Fitting a minibinder to a Planctomycetota acyltransferase

The target, an acyltransferase from Planctomycetota: MFTIAVLPRLGMYLAGRYCLGPRAFGAASESIARVPGLRGIYLRQAFYARTLARCGRDVSFGWQSVFSMTEAEVGDRVYIGRFCSIGFARIEDEVMLADGVQILSGGQEHLRESTDKTMHQQAQVYSRVTIGRGAWIGAGAVVMKDVGPGAIVGAGAVVTKPVPAGALVAGVPATVRKQSIKDREE

The starting design, a 65-residue minibinder: MSKKEKKKLKDKLKKQLKENYPRNLQRLRKLEKNDEDNDPEFFKSIIKEMKDQVERKLKNLDKSI

Here is the predicted structure of the unmutated complex.
Amino acid sequence: MFTIAVLPRLGMYLAGRYCLGPRAFGAASESIARVPGLRGIYLRQAFYARTLARCGRDVSFGWQSVFSMTEAEVGDRVYIGRFCSIGFARIEDEVMLADGVQILSGGQEHLRESTDKTMHQQAQVYSRVTIGRGAWIGAGAVVMKDVGPGAIVGAGAVVTKPVPAGALVAGVPATVRKQSIKDREE
Amino acid sequence: MSKKEKKKLKDKLKKQLKENYPRNLQRLRKLEKNDEDNDPEFFKSIIKEMKDQVERKLKNLDKSI
């Protein structure tokens, strides 16, 4: 049964390429996201090692989590929870994404928190999102700007501004909670 | 995947969780101690979310064998 062992991965890639052309990556990503358990993690490791711009060692790709662009980069020992959606991102080593995290890239000027900026300026601001080494991104967070190394993003936060290294941010829009504490030192 | 390969992957992922989680919890507790306007519900909710995520991930890894 040699063909059965490779059929799901090969079938999804071939169907995507045949039906959707060279931009079938998103469809293939969605298809392999459905495989549960350690087998699913292993399959996604193998798939993303061959498709992403960078895929480090020992990455956990959670159930139902997808990448939309092959230009994404994932470092070593990254843990991605369930139901994550990742766009044009560089995820550094040892980052943990909790469940339901969305990492958005530029070109999405119609965000629900609309701004007074022009469309051109908005596109430039949201190009690539870097998540620094060891950062923790809480469940359901939406990340549109860089997160510094070791920072903690609270659950449900919407990050619209860069997060400093080691900072704790939370809320919609996310604000730095640590900075407020230090400004009140007596 | 052979049984040996599954166990190796499971053990690596469990080790990563067991190393990463205490580091992040320590960062969070350090921030909590420095917060003069301490909001116990805020920090409690973040700590709970971290614990729940790690426990769920560990439980799911155990179920895979």

The binder lays two helices across a site made mostly of loops. The target offers hydrophobic surface at L38, I41, Y79, M96, W136, I152 and L168, interspersed with charges such as D58, R77, E94 and D99. All structures and outcomes here are computed, not measured. Each round makes substitutions in the working design, the best binder so far, and is compared with it.

1. Problem: What does D35->V + R56->K + I65->K do? Binder R56, on helix 2, forms a salt bridge with target D99. In the loops, D35 has no lasting contact and I65 grazes target L38. Solution: Predicted affinity falls sharply. The variant cannot be placed reliably on the target, so there are no contacts to explain the loss or single out a substitution.

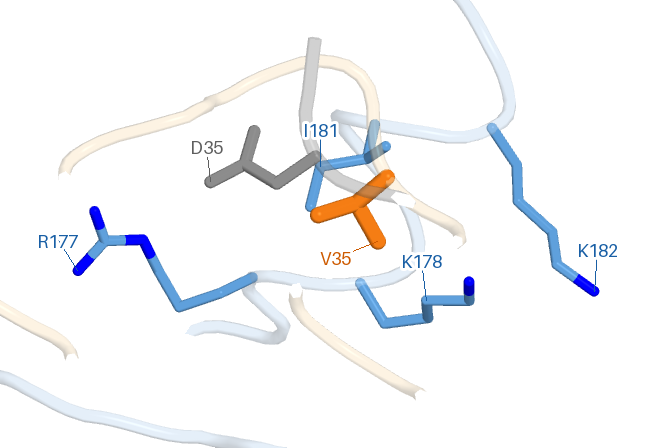
D35->V, overlaid on the earlier design's pose, with the old side chain gray, the new one orange and target R177, K178, I181 and K182 blue. The close-ups each come from a single predicted structure, whose polar contacts are dashed; the description keeps to bonds found in a majority of the models.

2. Problem: How does Q16->N + N34->Q + D35->S + L61->F fare? On helix 1, Q16 hydrogen-bonds to the target's D58 backbone and rests against R77, while N34 brushes target I181. D35 is free, and L61 on helix 2 touches target L38. Solution: The variant is predicted to bind much worse. S35 gains a hydrogen bond to target K178 and F61 meets target I41 and Y79, but the shorter N16 loses the backbone bond. Binder K57 also loses its salt bridge to target D99. These losses may outweigh the gains.

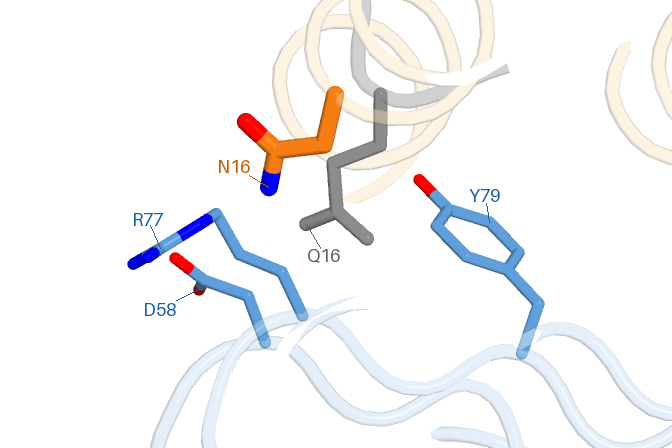
Q16->N with target D58, R77 and Y79.

3. Problem: What follows from N24->A + L31->Y + E36->Q + R56->H? On helix 1, N24 lies against target W136 and L31 against target K178. Loop residue E36 has no regular partner, and R56 pairs with target D99. Solution: Predicted affinity drops steeply. Y31 hydrogen-bonds to the target backbone at G166 and S180, but A24 hardly reaches W136, and H56 trades the salt bridge for a hydrogen bond to target R82. Histidine is shorter than arginine and mostly uncharged, making that trade one plausible cause.

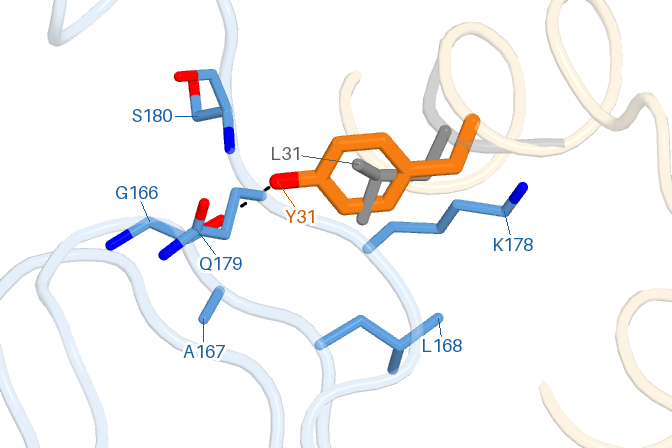
L31->Y with target G166, L168, K178, Q179 and S180.

4. Problem: What happens with Q53->E alone? This helix 2 glutamine sits against target A98 and W136 and hydrogen-bonds to both the backbone and side chain of D99. Solution: Predicted affinity rises, and the variant becomes the working design. E53 keeps the packing and backbone bond, although it puts a negative charge beside D99. Elsewhere, binder E49 gains a hydrogen bond to the target's A155 backbone, and binder N60 meets target R82. A slight resettling of the helix may help, since the local charges alone don't explain the gain.

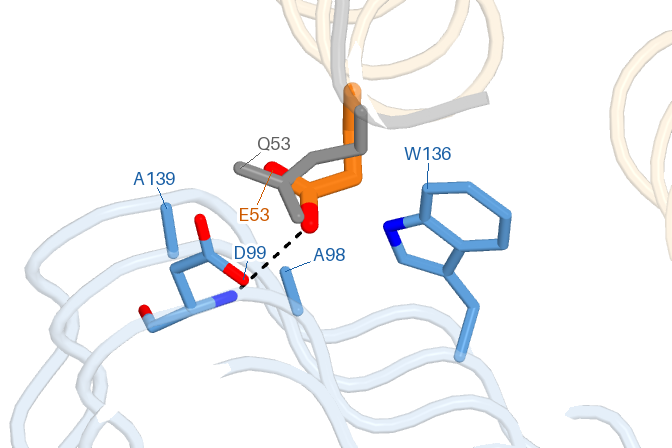
Q53->E with target A98, D99, W136 and A139.

5. Problem: What is the effect of R56->A, at the arginine paired with target D99? Solution: The design is predicted to bind worse. A56 no longer reaches the target, and binder K57 and N60 lose their packing with target M96 and R82, respectively. This single substitution suggests that the long, positive side chain helps hold helix 2 in place. Both earlier variants lacking R56 also lost ground, though with other substitutions present.

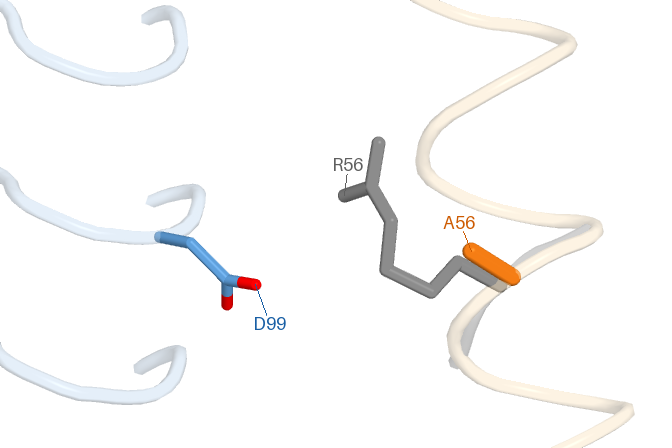
R56->A with target D99.

6. Problem: Where does N20->L + N34->E + E53->D lead? On helix 1, N20 hydrogen-bonds to the target's E94 backbone and touches M96, while N34 touches target I181. E53 lies by target A98, D99 and W136. Solution: This variant is predicted to bind better, and all three substitutions carry forward. L20 rests against E94, and the E34 backbone hydrogen-bonds to target K178. The shorter D53 gives up the D99 backbone bond for one to W136, whose ring NH suits a carboxylate. Binder R27 and K57 add bonds to the target backbone at G150 and L97. The credit cannot be divided.

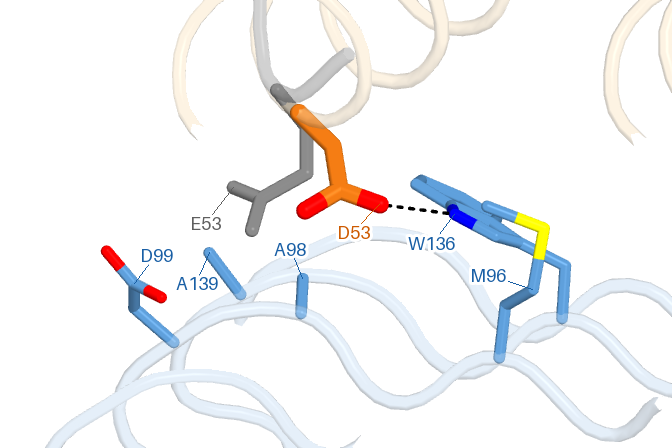
E53->D with target M96, A98, D99 and W136.

7. Problem: How does L17->Y compare? This helix 1 leucine nestles against target Y79 and M96, with a backbone hydrogen bond to Y79. Solution: Predicted affinity falls a long way. Y17 keeps the same partners, so the contacts don't explain the result. Perhaps a large, rigid ring fits poorly in space that accommodates leucine.

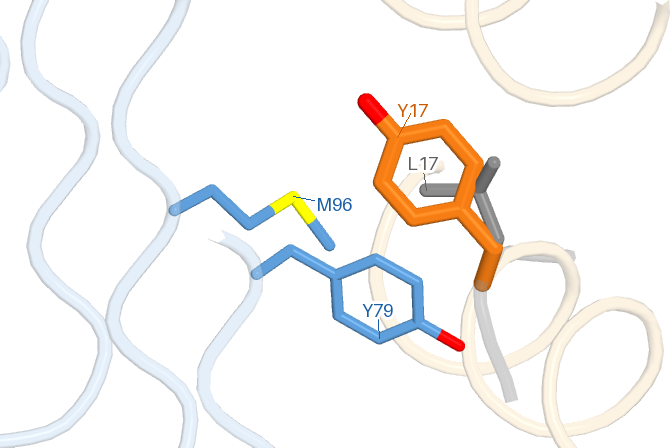
L17->Y with target Y79 and M96.

8. Problem: What comes of L13->Y + E49->Q + V54->Y + K63->D? On helix 1, L13 contacts target I41, S60 and Y79. On helix 2, E49 hydrogen-bonds to the target's A155 backbone, V54 skims target M96 and K63 has no partner. Solution: Predicted affinity rises, making this the working design. Y13 extends its packing to target D58 and V59 and hydrogen-bonds to Q45 and the V59 backbone. Q49 keeps the A155 bond, while Y54 and D63 stay clear of the target. Binder Q16 moves its bond to the target's R77 backbone, and binder E19 forms a salt bridge with R77. Tyrosine's ring and hydroxyl suit this partly polar patch, making Y13 the likeliest contributor, though it is not tested alone.

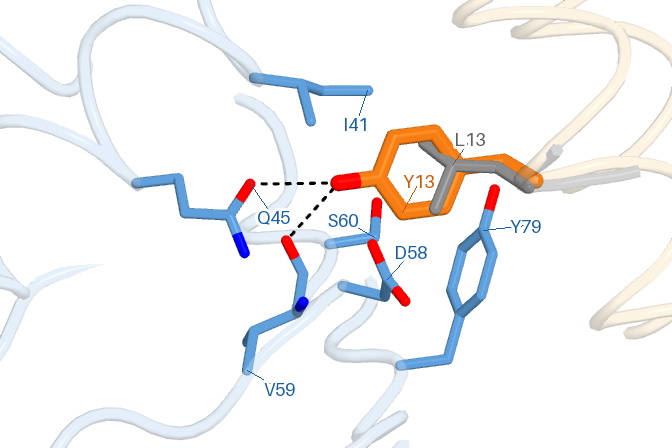
L13->Y with target I41, Q45, D58, V59, S60 and Y79.

9. Problem: What does the charge reversal K30->E do at a helix 1 position with no persistent target contact? Solution: Predicted affinity holds about level, and K30 stays. E30 finds no partner either, which probably explains the indifference. The backbone bond from binder E34 to target K178 disappears without apparent cost.

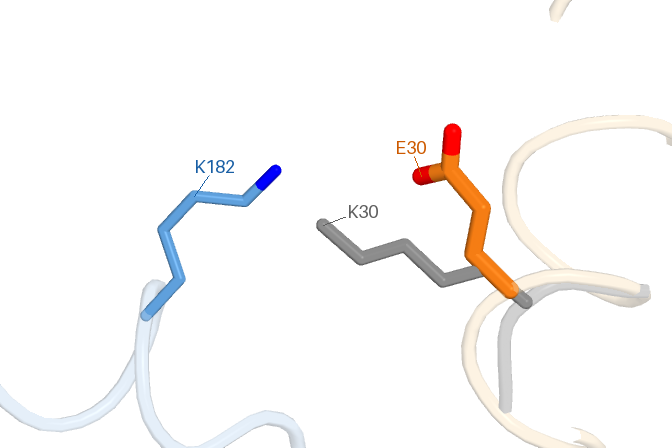
K30->E with target K182.

10. Problem: How does helix 1 respond to K6->E + P22->E + R27->Q? K6 grazes target L38, P22 makes no contact, and R27 hydrogen-bonds to the target backbone at G134 and G150. Solution: The variant is predicted to bind worse. E6 settles against L38, E22 remains free, and Q27 bonds to the target's G166 backbone instead. Binder M1, K12 and Y13 lose packing with target R39, D58 and V59, respectively. The helix may have shifted, but any of the three substitutions could be responsible.

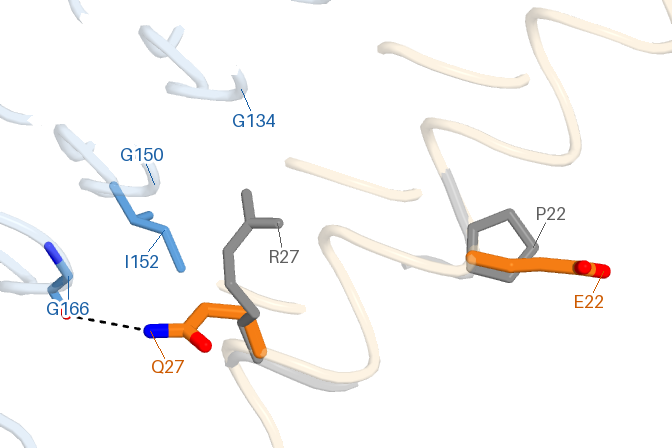
R27->Q and P22->E with target G134, G150, I152 and G166.

11. Problem: What about Q16->I + D53->E + K57->S + I65->V? Q16 bonds to the target's R77 backbone and D53 to target W136. K57, on helix 2, lies along target Y79 and M96 and bonds to the L97 backbone. I65 is free. Solution: Predicted affinity falls. I16 touches D58 and R77 without a hydrogen bond, E53 leaves W136 and bonds to Y79, and S57 keeps only its Y79 packing. Serine lacks lysine's reach, so a weaker hold around M96 and W136 is a reasonable guess.

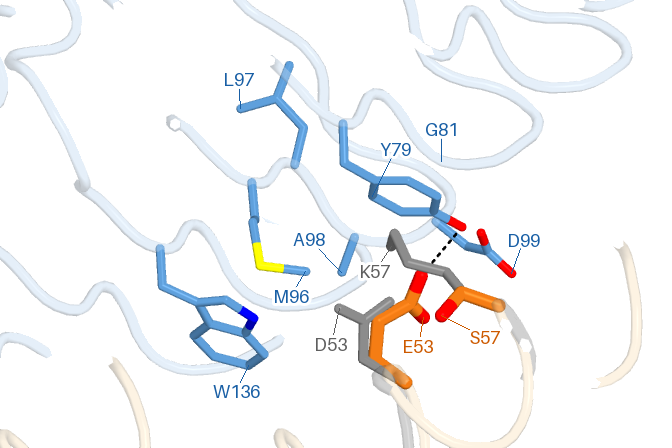
D53->E and K57->S with target Y79, M96, L97, A98, D99 and W136.

12. Problem: What does Q16->I do by itself, replacing the amide bonded to the target's R77 backbone? Solution: The design is predicted to bind about as well, and Q16 stays. I16 still leans on R77, while binder D35 gains a salt bridge to target K178 as E34 loses its bond there. Q16's hydrogen bond seems dispensable, which points to the other substitutions for the loss in round 11.

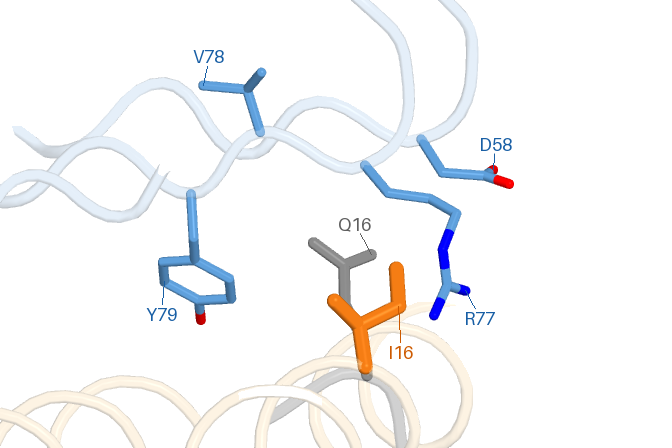
Q16->I with target D58, R77, V78 and Y79.

13. Problem: How does K10->A + K30->E + N60->Y turn out? K10 on helix 1 touches target L38, K30 is free, and N60 on helix 2 touches target R82. Solution: Predicted affinity is essentially unchanged, and so is the working design. A10 still meets L38, and Y60 keeps R82 while adding packing and a backbone hydrogen bond at target G37. The extra contacts bring no net gain, perhaps because they are exposed to water.

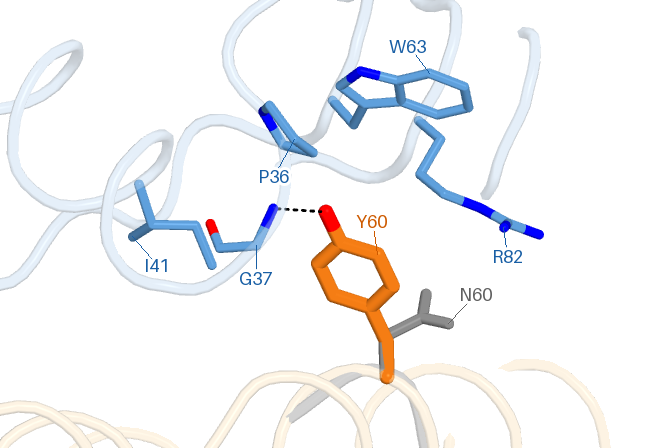
N60->Y with target G37, I41, W63 and R82.

14. Problem: What results from Q16->I + R27->Q + N60->Y? The old residues contact the target at R77, at G134 and G150, and at R82, respectively. Solution: There is no clear change in predicted affinity, and nothing is adopted. I16 stays against R77, Q27 touches target I152 and bonds to the G166 backbone, and Y60 reaches target G37 and W63. R27 therefore looks replaceable here. K6->E or P22->E may have driven the loss in round 10, unless the other substitutions now compensate.

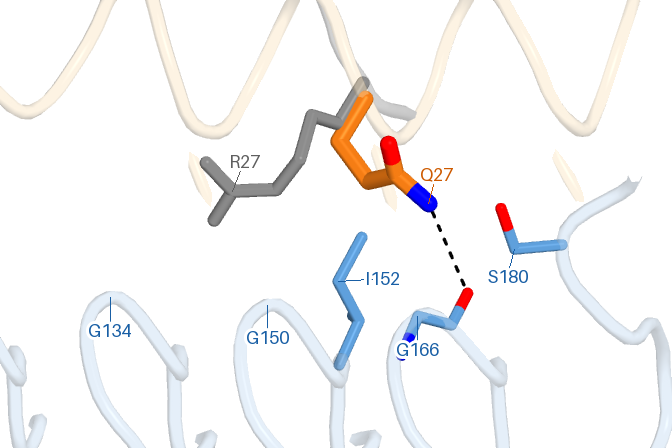
R27->Q with target G134, G150, I152 and G166.

15. Problem: What is the outcome of L9->A + S64->L + I65->L? L9 on helix 1 rests against target L38. In the tail, S64 touches target G37 and L38 and hydrogen-bonds to the L38 backbone, while I65 is free. Solution: Predicted affinity declines. A9 contacts L38 and target Y42, and L64 keeps the packing but loses the hydrogen bond. Binder K10 also leaves L38. A smaller side chain at 9 and no hydroxyl at 64 may together loosen this end of the interface.

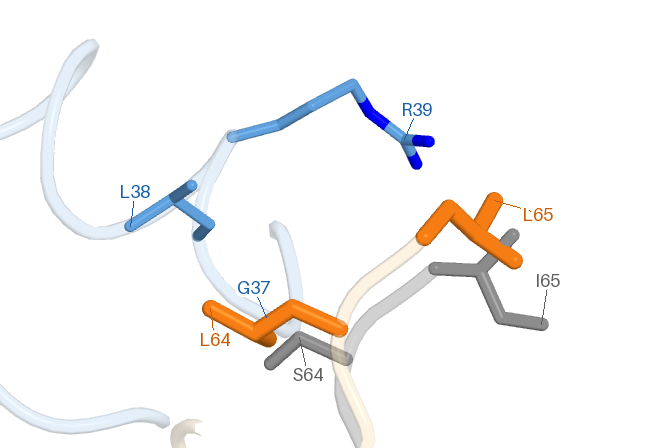
S64->L and I65->L with target G37, L38 and R39.

The best design is the one from round 8, carrying L13->Y + N20->L + N34->E + E49->Q + Q53->D + V54->Y + K63->D. It is predicted to bind far better than the start, with a confidently modelled interface.

Its sequence: MSKKEKKKLKDKYKKQLKELYPRNLQRLRKLEKEDEDNDPEFFKSIIKQMKDDYERKLKNLDDSI

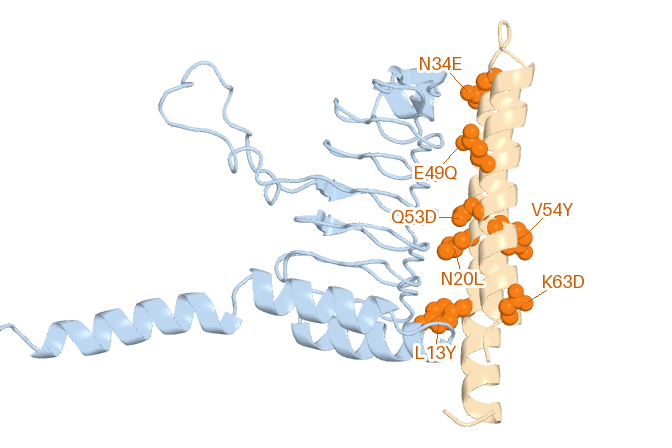
The final complex, with the target pale blue, the binder pale orange and side chains that differ from the start as orange spheres.

On helix 1, the predictions favor tyrosine at binder position 13, between target I41, Q45 and V59, and leucine at 17 against target Y79. Binder K12, E19 and R23 pair with target D58, R77 and E94, although these salt bridges are not tested individually. Nor are the hydrophobic contacts of binder L28, F42, F43 and M50 with the target's W136, I152 and L168 surface.

On helix 2, they favor an acidic residue at 53 beside target W136, arginine at 56 for target D99 and, more tentatively, a long lysine at 57 reaching the target's L97 backbone. Binder positions 16, 27, 30 and 60 tolerate some change without a predicted gain. The clearest things to avoid are tyrosine at 17 and losing R56, with weaker evidence against trimming L9 while replacing S64.